The target was a DUF2642 domain-containing protein from Paenibacillus.

Target sequence: MRSFLKPSRMTLMERLALHVKKDIALEAKDFSSEPGVLQKVGLHFIKVEEQYFIPGSLQEIVLLGTPPKHTGSNVVVRSTYRGNITGKILRTGTDFVELLIPTTEEDERDWVLIPYINVISIEKS

Starting nanobody, numbered sequentially along the chain: QLQLVESGGGLVQAGGSMRLSCAASRNIIYYRVGWHRQAPGKQRELVAKIGQESTNYADSVKGRFTISRDNTKNTVYLQMNSLKVEDTAVYYCAARLGSLSKEYWGQGTQVTVSS

Computed backbone of the complex, before any changes:
Amino acid sequence: MRSFLKPSRMTLMERLALHVKKDIALEAKDFSSEPGVLQKVGLHFIKVEEQYFIPGSLQEIVLLGTPPKHTGSNVVVRSTYRGNITGKILRTGTDFVELLIPTTEEDERDWVLIPYINVISIEKS
Amino acid sequence: QLQLVESGGGLVQAGGSMRLSCAASRNIIYYRVGWHRQAPGKQRELVAKIGQESTNYADSVKGRFTISRDNTKNTVYLQMNSLKVEDTAVYYCAARLGSLSKEYWGQGTQVTVSS
């Protein structure tokens, strides 16, 4: 491991392109989408079901389905929209962080992408 | 917006059984759904929770209550057996997609256990 941040050259749009035809959910200020199929990833927009969104302006994108089993370090992400987020880091792209966020005592994990505009800091915990 | 409607509450004798239903307005396959209860003068507490691959129960109900889901009906159930007077409460269904997501709540259903 070169860095706990697990750096990647991938942009958020390139990362989302790997999830086409799979279900996602979107979170933004005063907006929570229902689960929907990621239909298309364009240059600036994604199509989820019959709607178009700008991913970089969202607070977070929830990747639905079975998350990867192998994970990185425990981190704390300070966010602009809901304070500190504790989880395991999967990668840092050019403009997003990818996290697995455990629920308390369950084997459930949230698999999320957070655009850097909504990230203040990332620290190893 | 996800809407949740509880049903199945009512009056039951101690030692009896009752099944609560939480009907969702949309597909809830990816949601974590929990039953909570609030007895008079007490704070609301989690009773049981079901995720995609897990269930969790409060210690006070383990072995007596079973949470389950029928994704074809967008419904989550709470089977309550061996009911005690202490189980008397308003039972609420709550759902969230993930721990960072908005939580949706039903209006609640009254369960009254008589001795």

All structures and outcomes here were computed predictions, with nothing measured in a laboratory.

## Mutant 1: L100W

L100W enlarged a binder CDR3 leucine that lay against target E60, R82, I85 and I101 and made a backbone hydrogen bond to R82. The mutant was predicted to gain affinity. The tryptophan rested on target E27, E60, Y81 and R82 and hydrogen-bonded to Q59, while binder S99 gained a hydrogen bond to target R82. The broad indole, with its NH donor, probably suited this partly polar surface better than leucine. L100W was carried into the parent sequence.

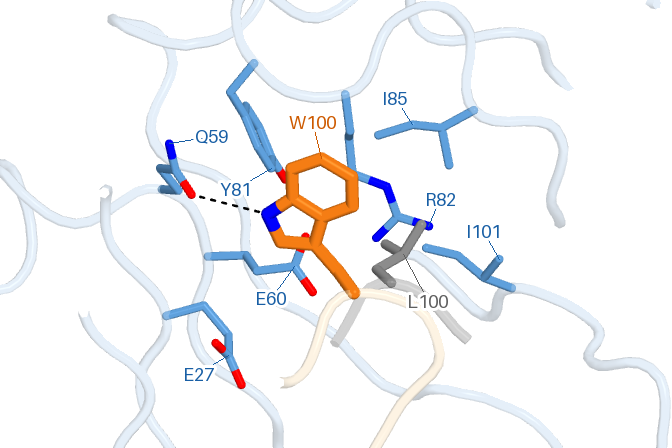
L100W, with the old side chain in gray, the new one in orange, and target residues including Q59, E60, Y81 and R82 in blue. Throughout, dashed lines are the polar contacts of just the one model drawn; the text counts only contacts that most of the models share.

## Mutant 2: Y30K

In the binder's CDR1, Y30K replaced a tyrosine that hydrogen-bonded to target D23 and sat against D23, P35 and L64. The predicted effect on binding was strongly negative. Lysine kept only the L64 contact and formed no salt bridge with D23, and the CDR3 hydrogen bonds to target R82 and Q59 disappeared. A flexible, charged chain apparently could not stand in for the ring and its hydroxyl.

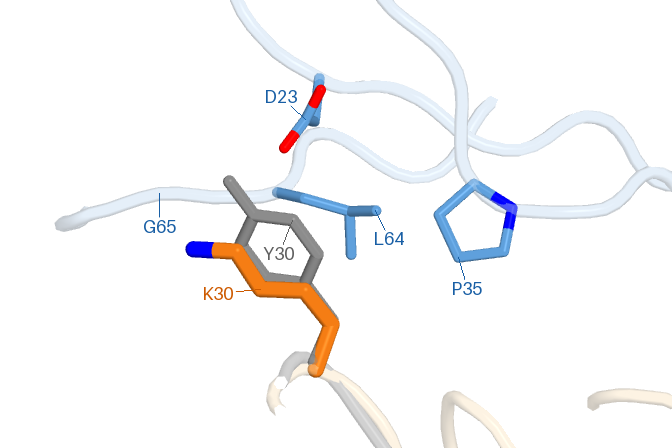
Y30K beside target D23, P35 and L64.

## Mutant 3: Y30N

Y30N put a small amide in place of the same tyrosine, the binder's contact with target D23, P35 and L64. In the model it behaved as a severely compromised binder relative to the parent sequence. The complex could not be placed reliably, so there were no contacts to interpret. Together with Y30K, it suggested that polar character alone was not enough here.

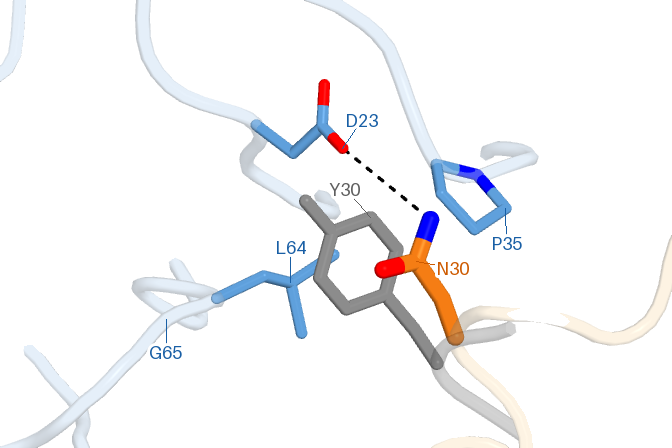
Y30N with target D23, P35, L64 and G65.

## Mutant 4: G98R/W100L

G98R/W100L changed binder G98, which only grazed target D110, and W100, which contacted target E27, Q59, E60, Y81 and R82. With both mutations, the modelled complex appeared less stable than that of the parent sequence. The arginine formed salt bridges with target E27, E60 and D110 and touched V62, but came close to the positive R82. The leucine touched only R82.

Binder S99 lost its hydrogen bonds to target D110 and R82, although binder Y31 and Y104 gained bonds to target E34. Since W100L undid an earlier gain, the arginine's own share was unclear.

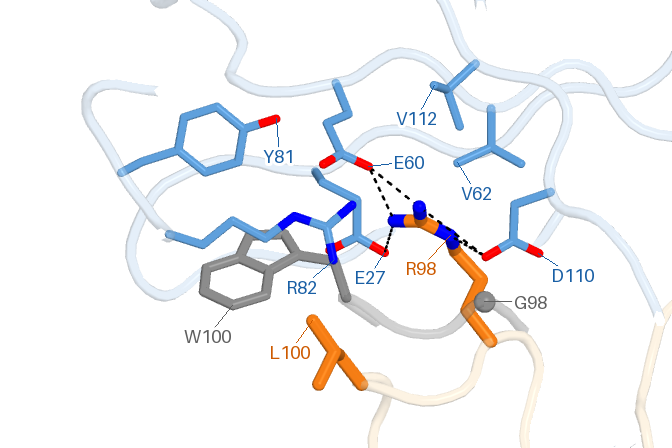
G98R/W100L among target E27, E60, V62, R82 and D110.

## Mutant 5: Q52L/W100L

Q52L/W100L combined the same tryptophan replacement with a change at the binder's CDR2 residue Q52, which made a backbone hydrogen bond to target E108. This mutant was predicted to lose affinity. L52 kept that bond and leaned on E108, and binder R32 gained a salt bridge to target E105. L100 recovered most of its starting contacts, but the hydrogen bonds that had come with tryptophan were gone. That reversal was the likeliest cause, though Q52L was not tried alone.

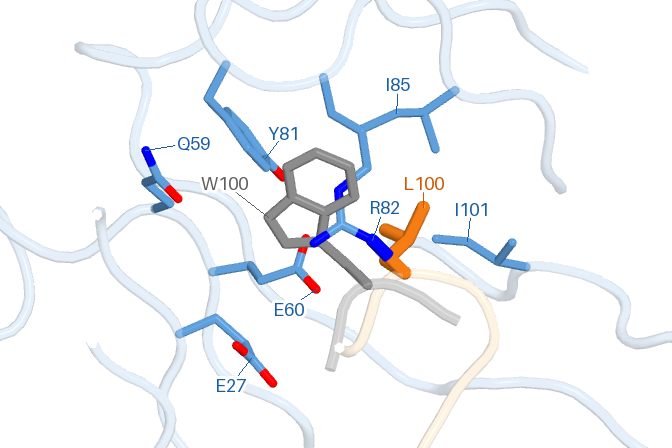
The W100L mutation near target Q59, E60, R82 and I101.

## Mutant 6: Y31R

Y31R introduced a charge where the binder's CDR1 tyrosine rested on target P35. Its computed effect on binding was strongly negative. No dependable bound arrangement emerged, leaving the arginine's contacts unknown. Aromatic rings stack well on proline, and losing that pairing may have mattered more than any attraction to the acidic residues nearby.

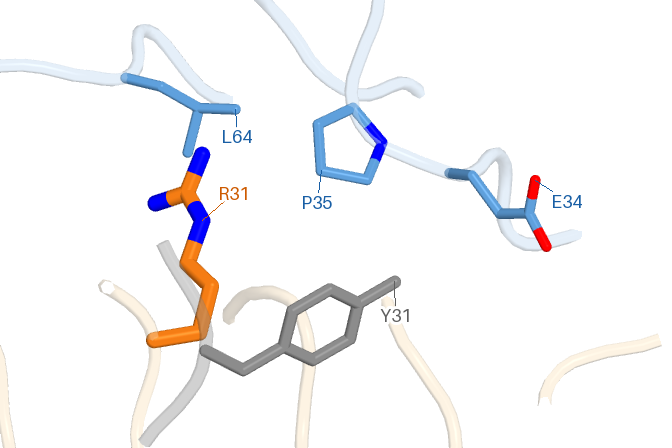
Y31R, superimposed on the parent sequence's pose, beside target E34, P35 and L64.

## Mutant 7: G51N

G51N added a side chain to a binder CDR2 glycine that scarcely reached target E108. The mutant behaved as a weaker binder in the prediction. The asparagine hydrogen-bonded to E108, which also gained a salt bridge with binder K49 and a contact with binder R32. However, binder Q52, E53 and S54 all lost their backbone hydrogen bonds to it. Glycine probably provided the room or backbone geometry that let the loop cradle this glutamate.

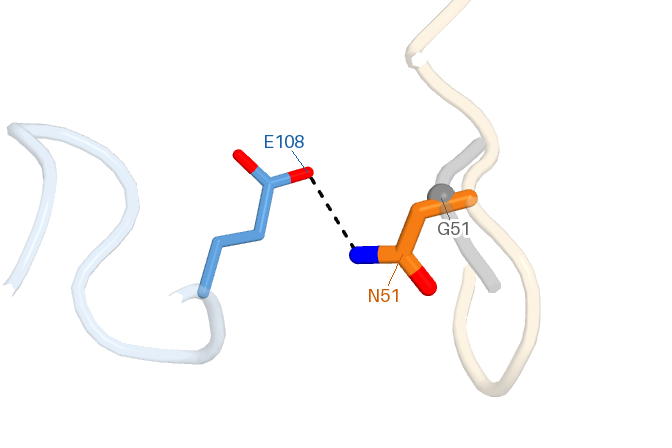
G51N next to target E108.

## Mutant 8: R32H

R32H replaced a binder CDR1 arginine that formed a salt bridge with target D110 and hydrogen-bonded to the backbone of R109. Carrying it, the modelled complex appeared less stable than the parent's. Histidine lay against target T103 and E108, and binder S54 touched target E106, but both of the arginine's bonds were lost. A shorter, mostly neutral side chain seemed a poor match for this acidic patch.

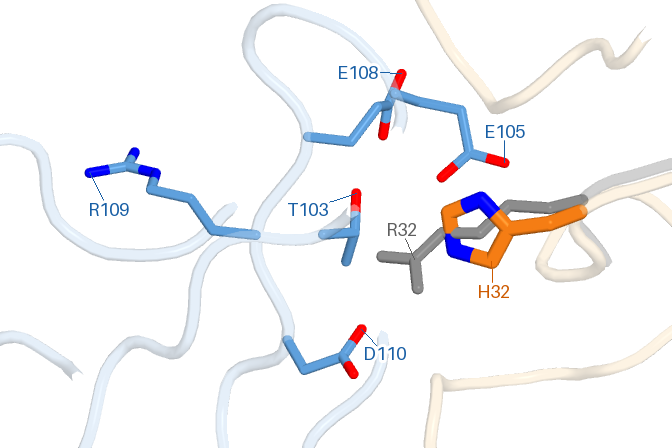
R32H with target T103, E108, R109 and D110.

## Mutant 9: R32K

R32K offered a different positive group in place of the arginine that held target D110 and the R109 backbone. The mutant was predicted to lose affinity. Lysine preserved the salt bridge but missed the backbone bond, and binder W100 lost contact with target E27. In this background charge alone seemed insufficient, perhaps because arginine's branched head could serve neighboring partners at once.

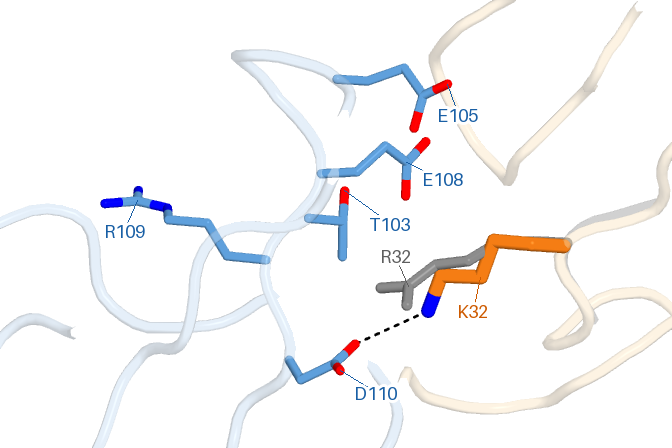
R32K near target E108, R109 and D110.

## Mutant 10: L97V

L97V shortened a binder CDR3 leucine that touched target P35. The predicted effect on binding was positive. Valine kept the P35 contact, and binder S99 lost its hydrogen bond to target R82, so the contacts did not explain the gain. The compact, beta-branched residue may have favored the loop's bound shape. L97V joined L100W in the parent sequence.

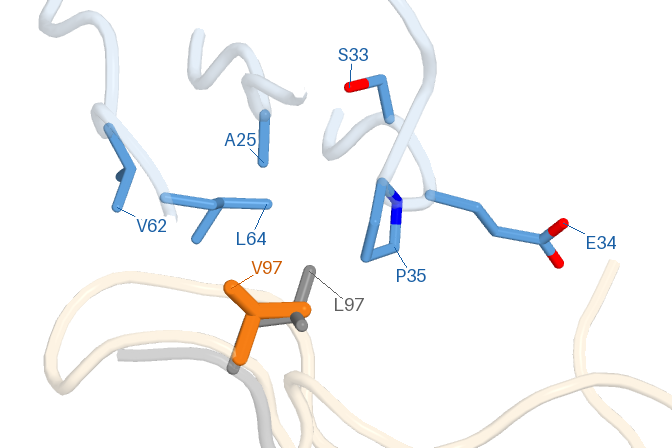
L97V facing target A25, P35, V62 and L64.

## Mutant 11: G98R/W100Y

G98R/W100Y altered the binder glycine at the edge of target D110 and the tryptophan that engaged target Q59, E60, Y81 and R82. In the model it behaved as a much poorer binder than the parent sequence. The arginine paired with target E60 and D110 and touched V62, again near the like charge of R82. The tyrosine contacted only R82, with a hydrogen bond.

Binder S99 lost its bonds to target D110, and binder R32 its bond to the target R109 backbone. Both G98R mutants broke the S99 bonds, suggesting that arginine competed for D110, although neither isolated its effect.

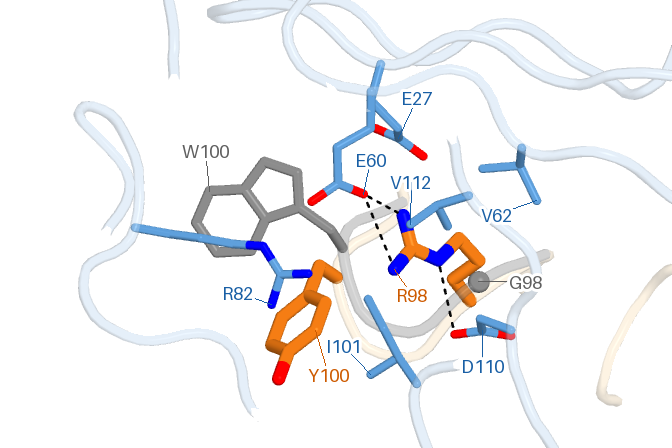
G98R/W100Y among target E60, V62, R82 and D110.

## Mutant 12: Q52Y/V97F

Q52Y/V97F placed aromatic rings at binder Q52, which had a backbone bond to target E108, and binder V97, which sat on target P35. With this pair, the computed complex appeared far less stable than the parent's. Y52 kept its bond and reached target G65 and T66, while F97 touched target A25 and P35.

Binder Y30, however, lost its hydrogen bond to target D23 and its contact with P35, and binder W100 lost its bond to target Q59. Phenylalanine may have crowded Y30 off the proline they shared, but Q52Y could also have contributed.

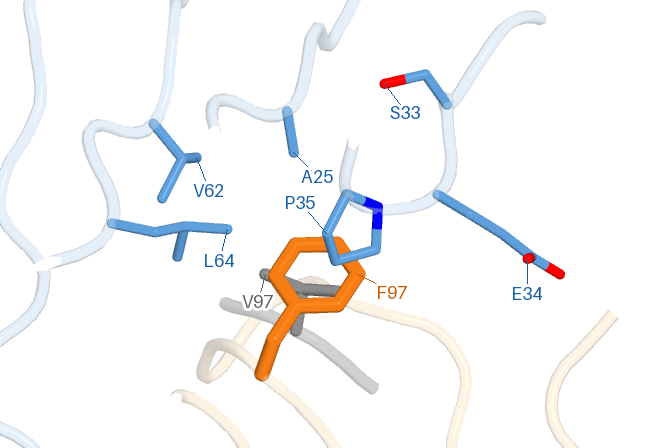
The V97F mutation beside target A25, P35 and L64.

## Mutant 13: R32Y/N56D

R32Y/N56D replaced binder R32, then salt-bridged to target E108 and D110 and bonded to the R109 backbone, along with the binder's CDR2 residue N56, which brushed target E105. The mutant was predicted to lose a great deal of affinity. Tyrosine lay against target T103, E105 and E108 without restoring those bonds, and aspartate stayed at the fringe of E105. Removing a positive charge and adding a negative one probably both worked against this acidic loop, though their shares could not be separated.

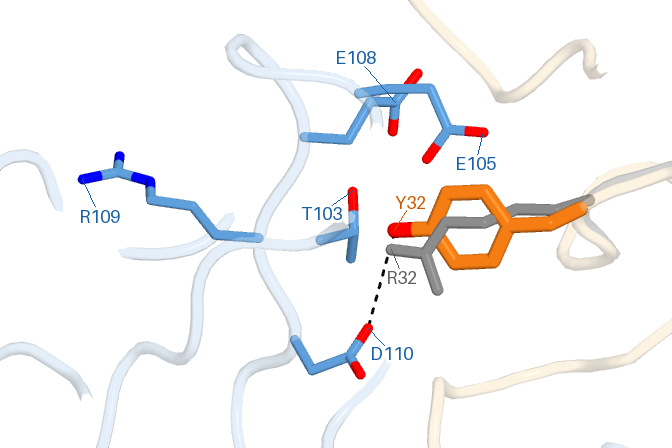
The R32Y mutation with target T103, E105, E108 and D110.

## Mutant 14: R32K/Q52T

R32K/Q52T changed the same binder arginine, a partner of target E108, R109 and D110, and the glutamine with a backbone bond to E108. The predicted effect on binding was neutral. Lysine kept only the D110 bridge, while threonine added a side-chain hydrogen bond to E108. Binder S99 regained its bond to target R82, and target E105 traded a salt bridge with binder K49 for contact with binder N56.

Threonine may have offset the cost of lysine, but the parent sequence had also changed since R32K was tried alone. Neither mutation was retained.

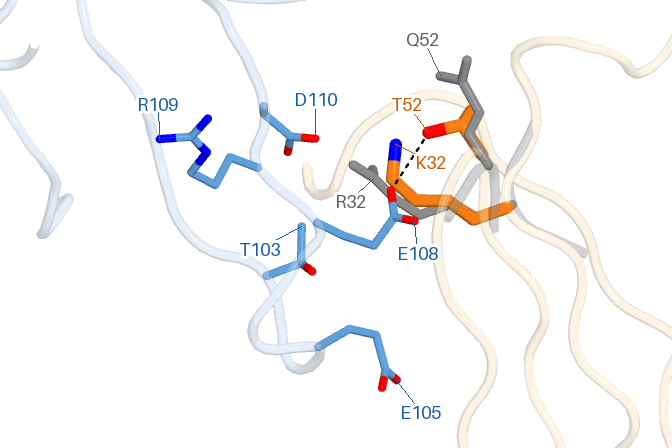
R32K/Q52T near target E105, E108, R109 and D110.

## Mutant 15: E53S/G98A

E53S/G98A changed the binder's CDR2 glutamate, which made a backbone bond to target E108, and its CDR3 glycine, which hardly met target D110. The mutant behaved as an improved binder in the prediction. Serine kept the backbone bond and added a side-chain bond to E108. Alanine settled against target V62 and D110, while binder R32 lost its bridge to target E108.

Removing a negative charge beside E108 and filling a small gap with a methyl group were both plausible benefits, and neither was isolated. Both mutations entered the parent sequence.

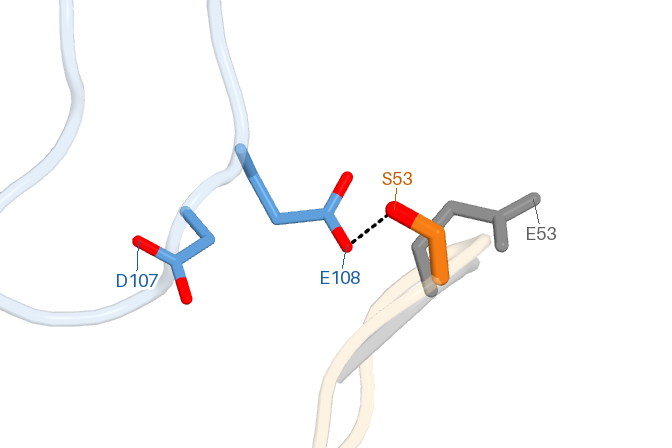
The E53S mutation beside target D107 and E108.

## Mutant 16: W100M

W100M substituted a flexible side chain for the binder tryptophan that covered target E27, E60, Y81 and R82 and bonded to Q59. Carrying it, the modelled complex appeared about as stable as the parent's. Methionine lay instead against target A25, E27, S32 and V62, and binder A98 lost its V62 contact.

Binder R26, R32 and S101 gained polar contacts with the target's P35 backbone, E108 and E27, respectively. This alternative arrangement may have compensated for the missing ring. The parent sequence kept W100.

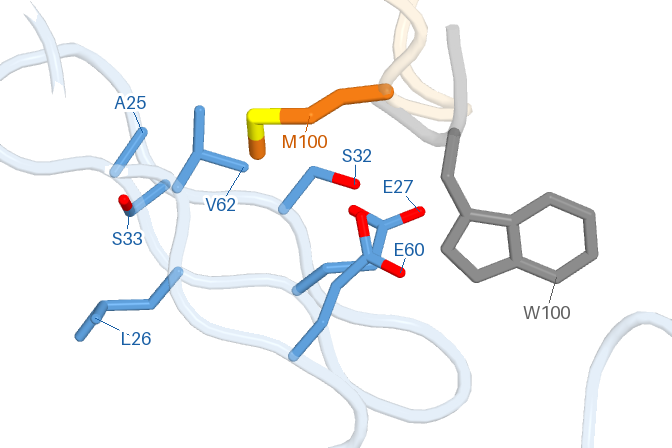
W100M among target A25, E27, S32 and V62.

## Mutant 17: W100N

W100N put a small polar residue where the binder tryptophan met target E27, Q59, E60, Y81 and R82. The mutant was predicted to keep roughly the same affinity. Asparagine touched only R82, so the contacts did not account for the tolerance. The mutations retained since L100W may have made the interface less dependent on this position. W100N was not adopted.

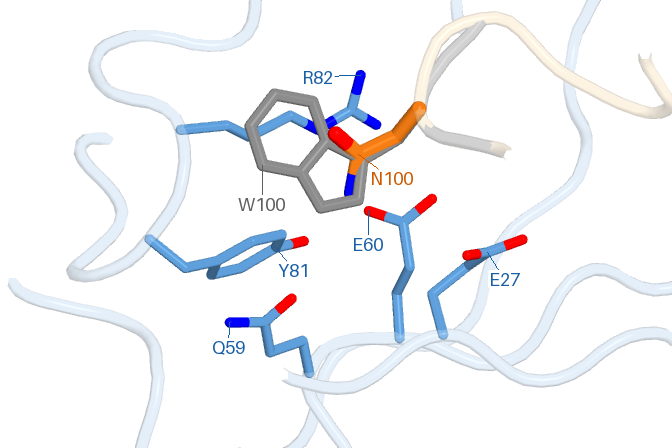
W100N with target Q59, E60, Y81 and R82.

## Mutant 18: Y31V/Y104F

Y31V/Y104F changed binder Y31, which lay on target P35, and the binder's CDR3 residue Y104, which skimmed target S32 and E34. The computed effect on binding was strongly negative. Valine still touched P35, and phenylalanine stayed peripheral. Binder Y30 lost its hydrogen bond to target D23 and its P35 contact, and binder W100 lost target E27.

New contacts, including a salt bridge from binder R26 to target E49, did not compensate. Given the Y31R result, removal of the Y31 ring was the likelier cause, perhaps by unsettling Y30, although Y104F could not be excluded.

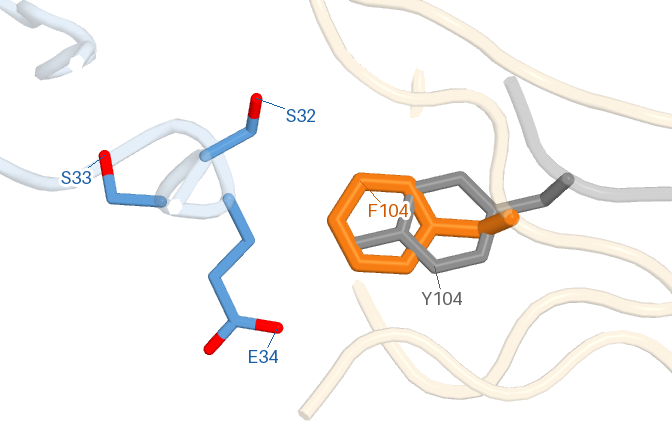
The Y104F mutation near target S32, S33 and E34.

## Mutant 19: N56H

N56H replaced the binder CDR2 asparagine that made only glancing contact with target E105. In the prediction it behaved as a binder equivalent to the parent sequence. Histidine found no consistent partner on the target, which suggested that this position contributed little. The mutation was not kept.

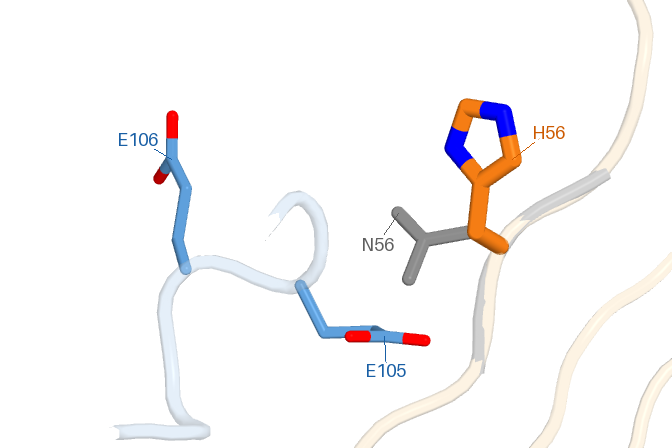
N56H with target E105 and E106.

## The final design

The best design overall carried E53S/L97V/G98A/L100W. It was predicted to bind far better than the starting nanobody, and its interface was modelled with confidence.

Final sequence: QLQLVESGGGLVQAGGSMRLSCAASRNIIYYRVGWHRQAPGKQRELVAKIGQSSTNYADSVKGRFTISRDNTKNTVYLQMNSLKVEDTAVYYCAARVASWSKEYWGQGTQVTVSS

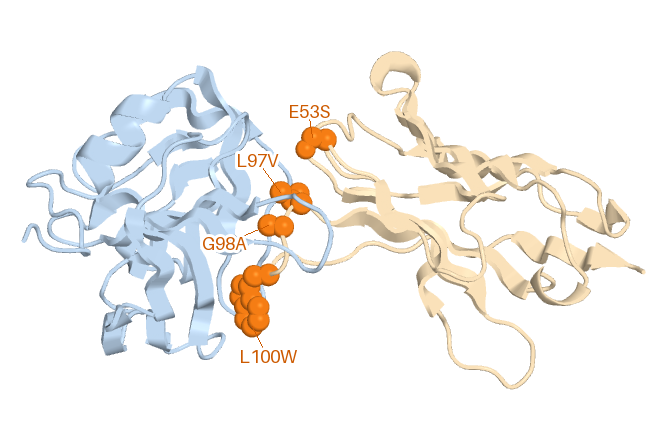
The whole final complex, with the target in pale blue, the binder in pale orange, and side chains that differ from the start as orange spheres.

## What the predictions favored

In CDR1, the predictions favored tyrosine at binder positions 30 and 31, both against target P35, with Y30 also touching target L64 and hydrogen-bonding to D23. Every mutant that replaced either ring fared far worse. Binder position 32 did best with arginine, which held target D110 and the R109 backbone, while lysine broke even only alongside Q52T.

In CDR2, they favored glycine at binder position 51 and backbone hydrogen bonds from positions 52 to 54 to target E108, supplemented in the best design by serine hydroxyls. In CDR3, they favored valine at 97 and accommodated alanine at 98, with S99 bonded to target D110. Tryptophan outperformed leucine at binder position 100, although methionine and asparagine matched it in the final background.

The predictions argued against an uncharged residue at binder position 32, particularly with an added acid near the target's E105 to D110 stretch. They also cautioned against bulky residues at binder positions 97 and 98, though only on the evidence of double mutants. New salt bridges and extra packing repeatedly failed to pay off when they came at the cost of the existing hydrogen bonds to target D23, E108 or D110.